Mutating a nanobody against a protein adenylyltransferase

A tryptophan on one of the target's helices is the landmark of this site, with a run of acidic residues nearby. The target is a protein adenylyltransferase from Hyphomicrobiales, possibly a single domain of it, and the binder is a nanobody. All structures and binding outcomes here are computed, and none has been measured.

Target sequence: MALHHHLFQDVYDWAGTARTIRIGKGSNWFCYPEHIDQQMKAAFAALEDHSFLADKRPAEFADLAAEILAWLNAIHPFRAGNCRTQLALLSMLTEQARLPFNDDQLARDRVIAAMIDSFGGDEDPLRKLILDLFSA

Starting nanobody: QVQLVETGGGLVQPGGSLRLSCTASGFTFSKSSMTWYRQAPGKQRELVAVIFSRSGSTNYTDSVRGRFTISRDNTKNMVYLQMNSLKPEDTAVYYCNVISGDSWGQGTQVTVSS

In silico complex, binder last:
Amino acid sequence: MALHHHLFQDVYDWAGTARTIRIGKGSNWFCYPEHIDQQMKAAFAALEDHSFLADKRPAEFADLAAEILAWLNAIHPFRAGNCRTQLALLSMLTEQARLPFNDDQLARDRVIAAMIDSFGGDEDPLRKLILDLFSA
Amino acid sequence: QVQLVETGGGLVQPGGSLRLSCTASGFTFSKSSMTWYRQAPGKQRELVAVIFSRSGSTNYTDSVRGRFTISRDNTKNMVYLQMNSLKPEDTAVYYCNVISGDSWGQGTQVTVSS
Repeated sequence: MALHHHLFQDVYDWAGTARTIRIGKGSNWFCYPEHIDQQMKAAFAALEDHSFLADKRPAEFADLAAEILAWLNAIHPFRAGNCRTQLALLSMLTEQARLPFNDDQLARDRVIAAMIDSFGGDEDPLRKLILDLFSA
Repeated sequence: QVQLVETGGGLVQPGGSLRLSCTASGFTFSKSSMTWYRQAPGKQRELVAVIFSRSGSTNYTDSVRGRFTISRDNTKNMVYLQMNSLKPEDTAVYYCNVISGDSWGQGTQVTVSS
């Protein structure tokens, strides 16, 4: 099992280049383009500080993963494909932690709703969605 | 509605310390990761620190790592920024927010003058 040393760079390889325009949802605006790299580096440094969650039990994994994904969602670094990129990241993290990945729980509408709630400050639906991945 | 009130700023000499406080309301504080940002004159707002809602883990921009400490008190709906070894380049208006929030308080001015 390999730890992904360059996970930050891998995200850009999957999703392409960071956006150069401001975008938002409703009255909320995502991260300013000129700060995307700084915030992405900080978010991935936080993952690295927790060993990419590889040693976390399910409850701690869900807490940390939800917090990181909520942060990445707030950054929203790409014009499109942000959700797909976040799910790909989640899949890699669960595999490295040797945790189940029951993707039946990842209905697109549920994932989108959890990301919207996290953008409004409520990370709990995202945490519960991640916990549900571990159900048999 | 989200309300954020920052306090604790002031004038301090290089090498000094300040503790900023943020009172937050209008959302479920305990379920929200919180941030501190700062904005120097003529510059855009930049990330300073983050504290996660459940794990309590923290992260910092490189220019403040080792000098600043973010903390929170969920019973009081407060987030703090302890700033030590202050430098003139730390001079800015400091703001707290939820990690993705776009509602801003007035901020609190920190001035480090030599």

Residues are numbered sequentially along each chain, not by an antibody scheme. Each candidate is made from, and compared with, the best design so far, called the template. Mutations are always in the binder, whose binding loops are CDR1, CDR2 and CDR3.

1. Q: Ser53 in CDR2 hydrogen-bonds to the target's Glu123. Could you tell me whether Ser53Lys improves predicted affinity? A: No, predicted affinity drops, and no reliable pose emerges. Lysine suits an acidic neighbour in charge, but may be too long for this spot.

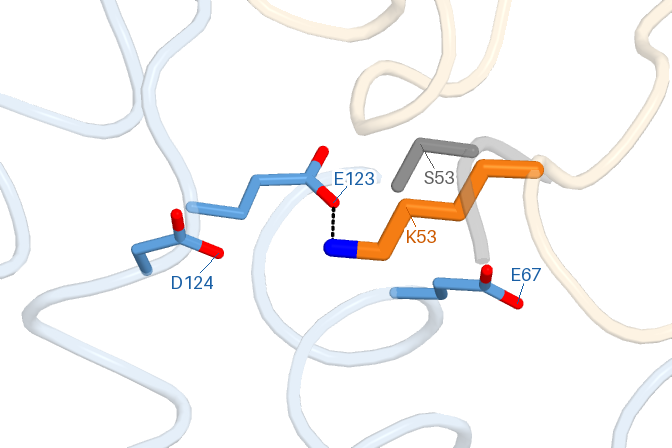
Ser53Lys near the target's Glu67, Glu123 and Asp124, with the old side chain gray, the new one orange and target residues blue. Each close-up shows one of several predicted models, with close polar atoms joined by dashes; the description keeps to bonds found in a majority of the models.

2. Q: Ser33 in CDR1 hydrogen-bonds to the target's Glu123 through both backbone and side chain. Is modelled binding enhanced by Ser33Glu? A: No, it is diminished, and the pose becomes uncertain. A larger, negative side chain probably crowds and repels Glu123.

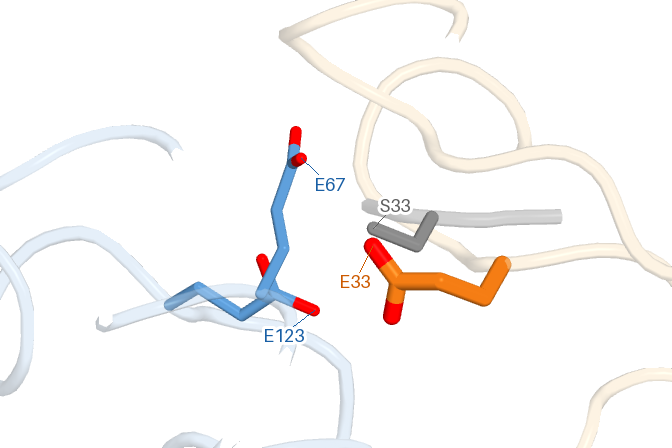
Ser33Glu beside the target's Glu67 and Glu123.

3. Q: Arg54 in CDR2 forms a salt bridge with the target's Asp124, rests against Asp63 and the like-charged Arg127, and bonds to Glu67 through its backbone. How would predicted binding shift with Arg54Asn? A: It would likely weaken. The binder cannot be placed with confidence, perhaps because asparagine lacks the reach and charge to pair with the aspartates.

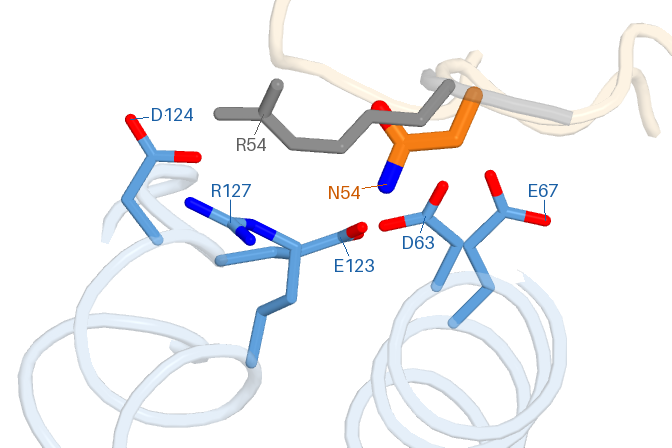
Arg54Asn among the target's Asp63, Glu67, Glu123, Asp124 and Arg127.

4. Q: The same Arg54 lies close to both the target's aspartates and its positive Arg127. Is predicted binding tighter or looser after Arg54Glu? A: Looser, with no dependable pose. Glutamate could pair with Arg127, but the surrounding acids seem to matter more.

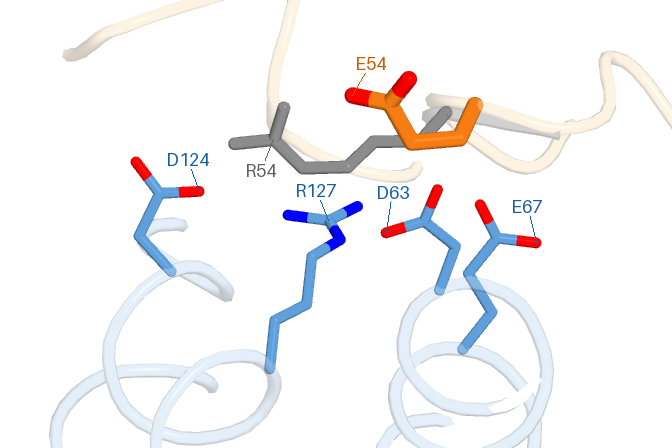
Arg54Glu with the target's Asp63, Glu67, Asp124 and Arg127.

5. Q: Phe52 in CDR2 nestles against the target's Ala46, Glu67, Ile68 and Trp71. Does Phe52Ile strengthen the modelled hold? A: No, modelled binding gets weaker and the placement is unclear. Isoleucine is also hydrophobic, but probably cannot fill the space as a flat ring does.

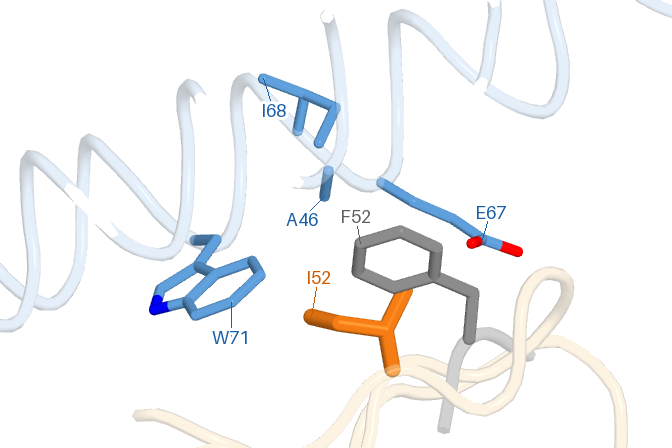
Phe52Ile against the target's Ala46, Glu67, Ile68 and Trp71.

6. Q: Lys31 in CDR1, like Arg54, forms a salt bridge with the target's Asp124. True or false: Lys31Gly with Arg54Pro makes a weaker predicted binder? A: True, and no convincing pose remains. Both positive charges go, and proline has no backbone NH to offer Glu67, though neither mutation can be singled out.

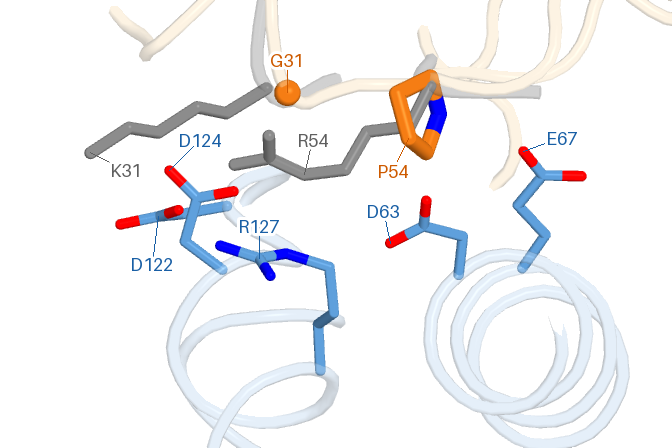
Lys31Gly and Arg54Pro near the target's Asp63, Glu67, Asp122, Asp124 and Arg127.

7. Q: Ser53 bonds to the target's Glu123, while Asp102 in CDR3 only grazes its Trp29. Would you say Ser53Ala with Asp102Arg improves predicted affinity? A: No, predicted affinity is about steady, so the template stays. Ala53 bonds to Glu67 through its backbone, and Arg102 lies against the target's Asn28 and Phe30. The binder's framework gains contacts while its Asn59 leaves the target's Ala46. Gains and losses may cancel, and a small residue at 53 seems tolerable.

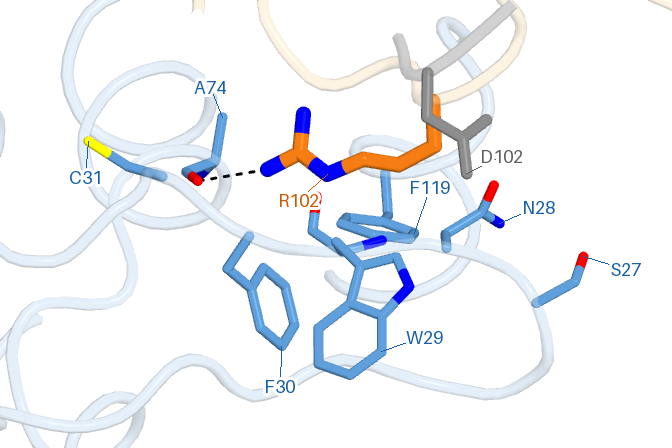
Asp102Arg near the target's Asn28, Trp29, Phe30 and Phe119.

8. Q: Lys31 pairs with the target's Asp124, and Phe52 leans on its Ile68 and Trp71. Is computed binding enhanced by Lys31Ser with Phe52Tyr? A: No, it is diminished, and the pose is unresolved. The lost salt bridge or a hydroxyl pushed into a largely nonpolar patch could each be responsible.

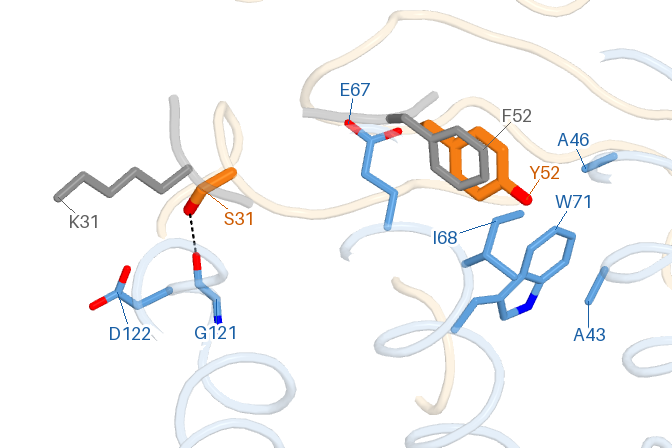
Lys31Ser and Phe52Tyr with the target's Ala46, Glu67, Ile68, Trp71 and Asp122.

9. Q: Lys31 both touches the target's Asp124 and pairs with its charge. How would predicted binding shift if the binder took on Lys31Tyr? A: It would probably strengthen greatly, and this candidate becomes the template. Tyr31 lies against Asp124, and its backbone bonds to that of Glu123. CDR1 may sit better on the target, but the contacts do not fully explain the gain: both salt bridges to Asp124 disappear, as does the contact of Phe52 with the target's Ala46.

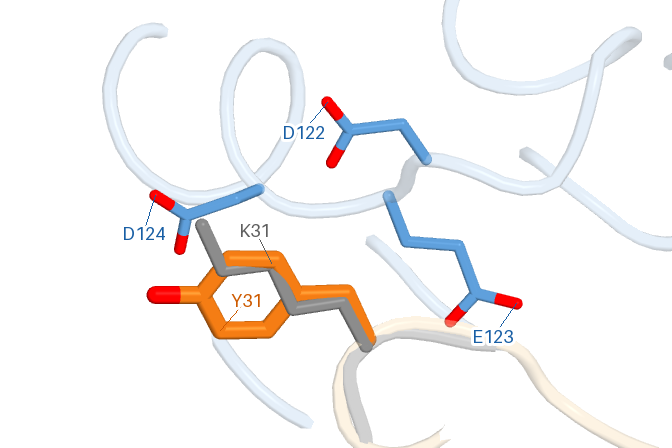
Lys31Tyr beside the target's Asp122, Glu123 and Asp124.

10. Q: In CDR3, Ser100 touches the target's Ala74 and Phe119 and bonds to the Phe119 backbone. Asp102 now forms a salt bridge with the target's Arg22 and touches Asn28. Is modelled binding tighter or looser after Ser100Glu with Asp102Glu? A: Much looser, with no trustworthy pose. Position 102 keeps its charge, so suspicion falls on fitting glutamate into the close quarters at 100, although this is not isolated.

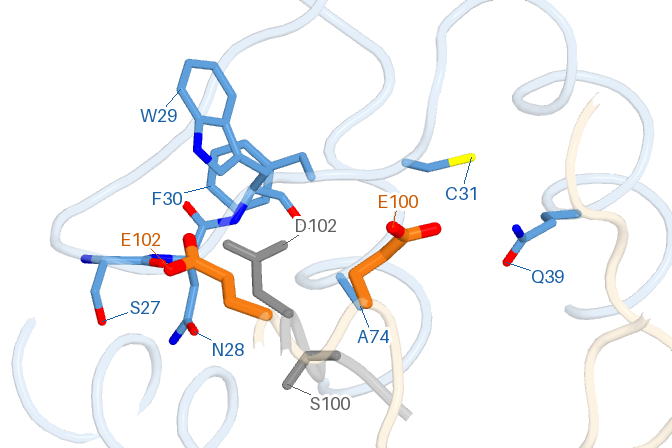
Ser100Glu and Asp102Glu, laid onto the earlier design's pose, near the target's Asn28, Trp29, Phe30 and Ala74.

11. Q: Ser33 bonds to the target's Glu123, and Ser100 to its Phe119 backbone. Does Ser33Tyr with Ser100Gly strengthen the predicted hold? A: No, predicted binding gets far weaker, and the binder shifts. Tyr33 meets the target's Ala74 and the Gly100 backbone bonds to its Arg22, while Tyr31 and Ser32 lose their grip on the stretch from Gly121 to Asp124. New framework contacts apparently cannot make up for dislodging CDR1.

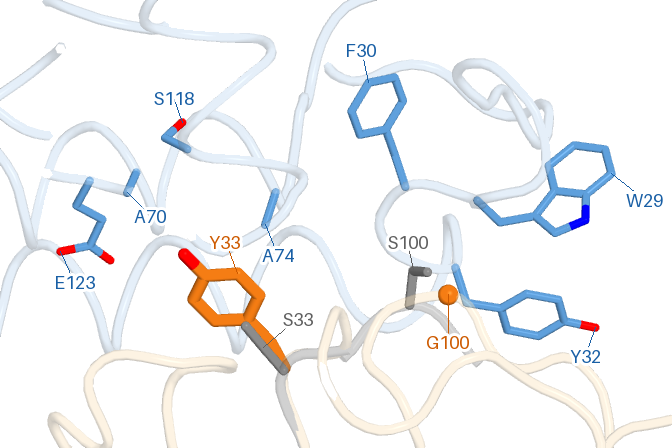
Ser33Tyr and Ser100Gly, with the old binder laid onto the new pose, near the target's Trp29, Ala74, Ser118 and Glu123.

12. Q: Ser55 in CDR2 touches the target's Leu64 and bonds to Glu67 through backbone and side chain. True or false: Ser55Pro makes a weaker predicted binder? A: True, much weaker, and no firm pose is found. Proline has neither the NH nor the hydroxyl that Glu67 accepts, and may also distort the loop.

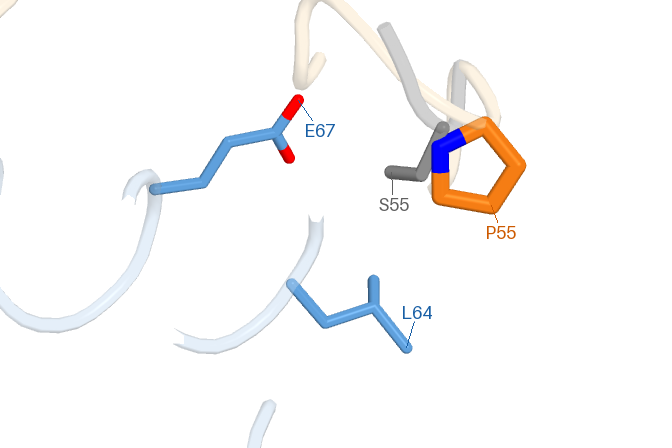
Ser55Pro beside the target's Leu64 and Glu67.

13. Q: Tyr31 contacts the target's Glu123 and Asp124, and Ser100 bonds to its Phe119 backbone. Can you tell me whether Tyr31Thr with Ser100Asn improves predicted affinity? A: No, predicted affinity drops sharply and the pose is in doubt. Threonine may cover too little of Asp124, or asparagine may be too large to replace serine.

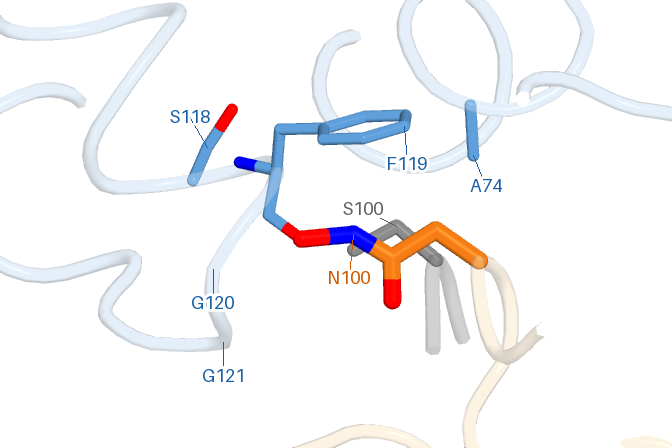
Ser100Asn near the target's Ala74, Ser118, Phe119, Gly120 and Gly121.

14. Q: Tyr31 rests on the target's Asp124, and Asn59 in CDR2 now touches its Trp71. Is modelled binding enhanced by Tyr31Lys with Asn59Trp? A: Yes, it is enhanced, and this becomes the template. Lys31 regains its salt bridge, touches the target's Asp122 and keeps the backbone bond to Glu123. Trp59 spreads over the target's Ala42 and Trp71. With lysine restored, Asn59Trp is the only difference from the start, so it earns the credit for the gain over that design, probably by burying more nonpolar surface.

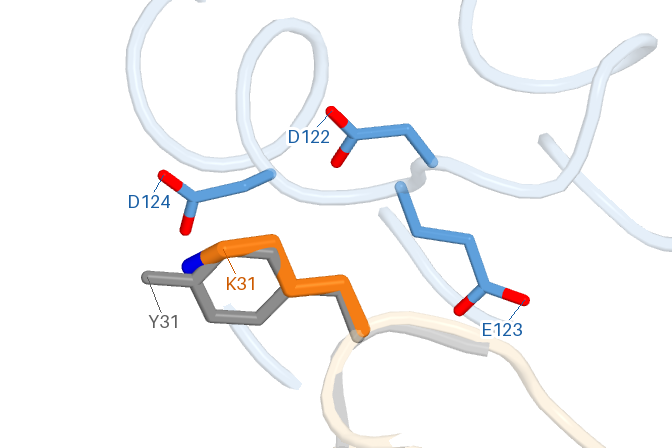
Tyr31Lys beside the target's Asp122, Glu123 and Asp124.

15. Q: Lys31 engages the target's Asp122, Glu123 and Asp124, and Ser100 bonds to its Phe119 backbone. How would predicted binding shift with Lys31Ser and Ser100His? A: It would likely weaken greatly. Ser31 bonds to Asp122 and keeps the backbone link to Glu123, but loses the salt bridge. His100 touches the target's Ala74 and Phe119 without serine's hydrogen bond. Either loss could matter.

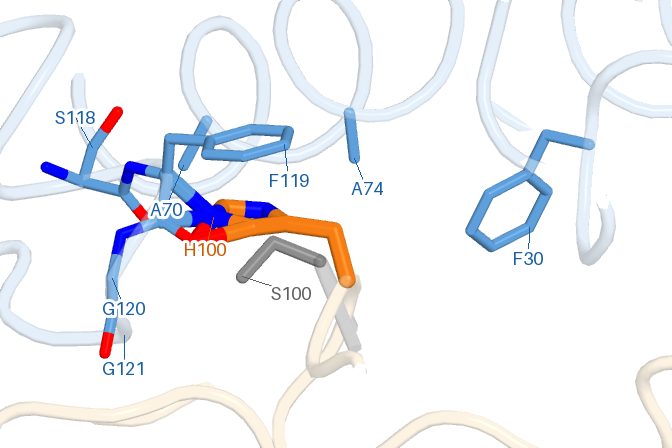
Ser100His among the target's Phe30, Ala74, Ser118 and Phe119.

16. Q: Ser53 bonds to the target's Glu123, and Ser55 to its Glu67. Is computed binding tighter or looser after Ser53Gly with Ser55Glu? A: Far looser, with no credible pose. Glu55 probably repels Glu67, and glycine may slacken the loop, but their shares are unknown.

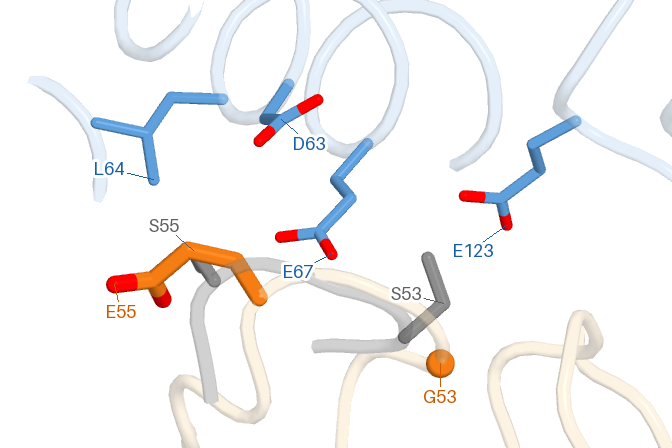
Ser53Gly and Ser55Glu near the target's Asp63, Leu64, Glu67 and Glu123.

17. Q: Ser32 in CDR1 touches the target's Gly121 and bonds to its backbone, while Asp102 now rests on its Trp29. Does Ser32Ala with Asp102Asn strengthen the predicted hold? A: Yes, predicted binding strengthens, and both mutations enter the template. Ala32 stays against Gly121 without the hydrogen bond, and Asn102 only brushes the target's Trp29 and Phe119. These contacts do not explain the gain, though shedding a negative charge may help against an acidic site.

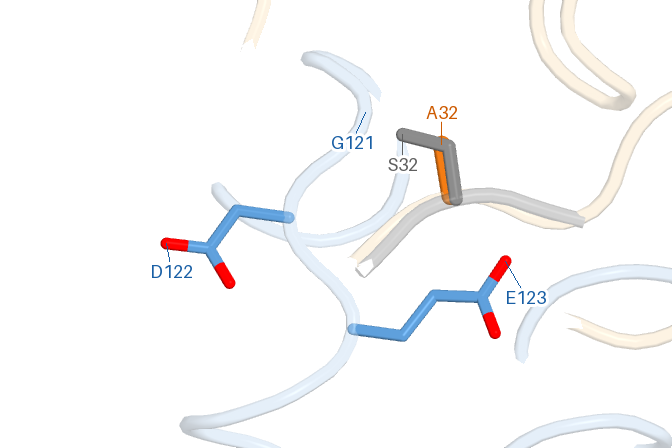
Ser32Ala beside the target's Gly121, Asp122 and Glu123.

That template is the best design overall. It differs from the start by Ser32Ala, Asn59Trp and Asp102Asn, has a confidently modelled interface, and is predicted to bind far better.

Final nanobody: QVQLVETGGGLVQPGGSLRLSCTASGFTFSKASMTWYRQAPGKQRELVAVIFSRSGSTWYTDSVRGRFTISRDNTKNMVYLQMNSLKPEDTAVYYCNVISGNSWGQGTQVTVSS

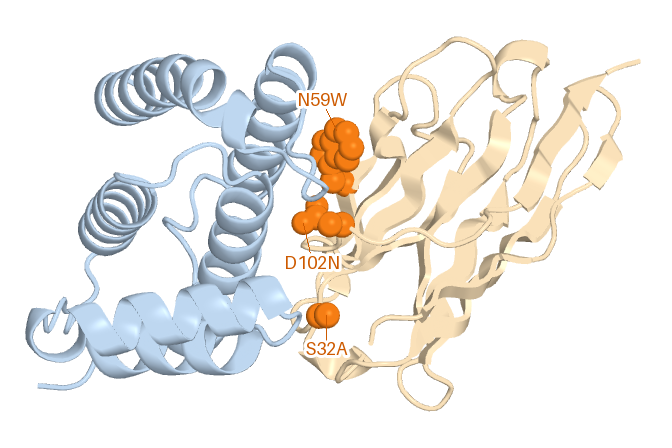
The final complex, with the target pale blue, the binder pale orange and side chains that differ from the start as orange spheres.

The predictions favor a binder that covers the target's Trp71 with nonpolar side chains: Phe52 and Trp59, supported by Leu47, Val50 and Ile99. They also favor small hydrogen-bond donors facing the target's glutamates, with Ser33 and Ser53 on Glu123 and Ser55 on Glu67, although alanine at 53 is tolerated alongside Asp102Arg.

Among the target's aspartates, the preferred binder residues are arginine at 54 and lysine or tyrosine at 31. Serine at 100 suits the target's Phe119 backbone, though every replacement comes paired with another mutation. Alanine at 32 and asparagine at 102 are supported only together.

The predictions disfavor negative charge facing the acidic patch, larger side chains at 33, 53 and 100, proline at 54 or 55, and loss of the ring at 52.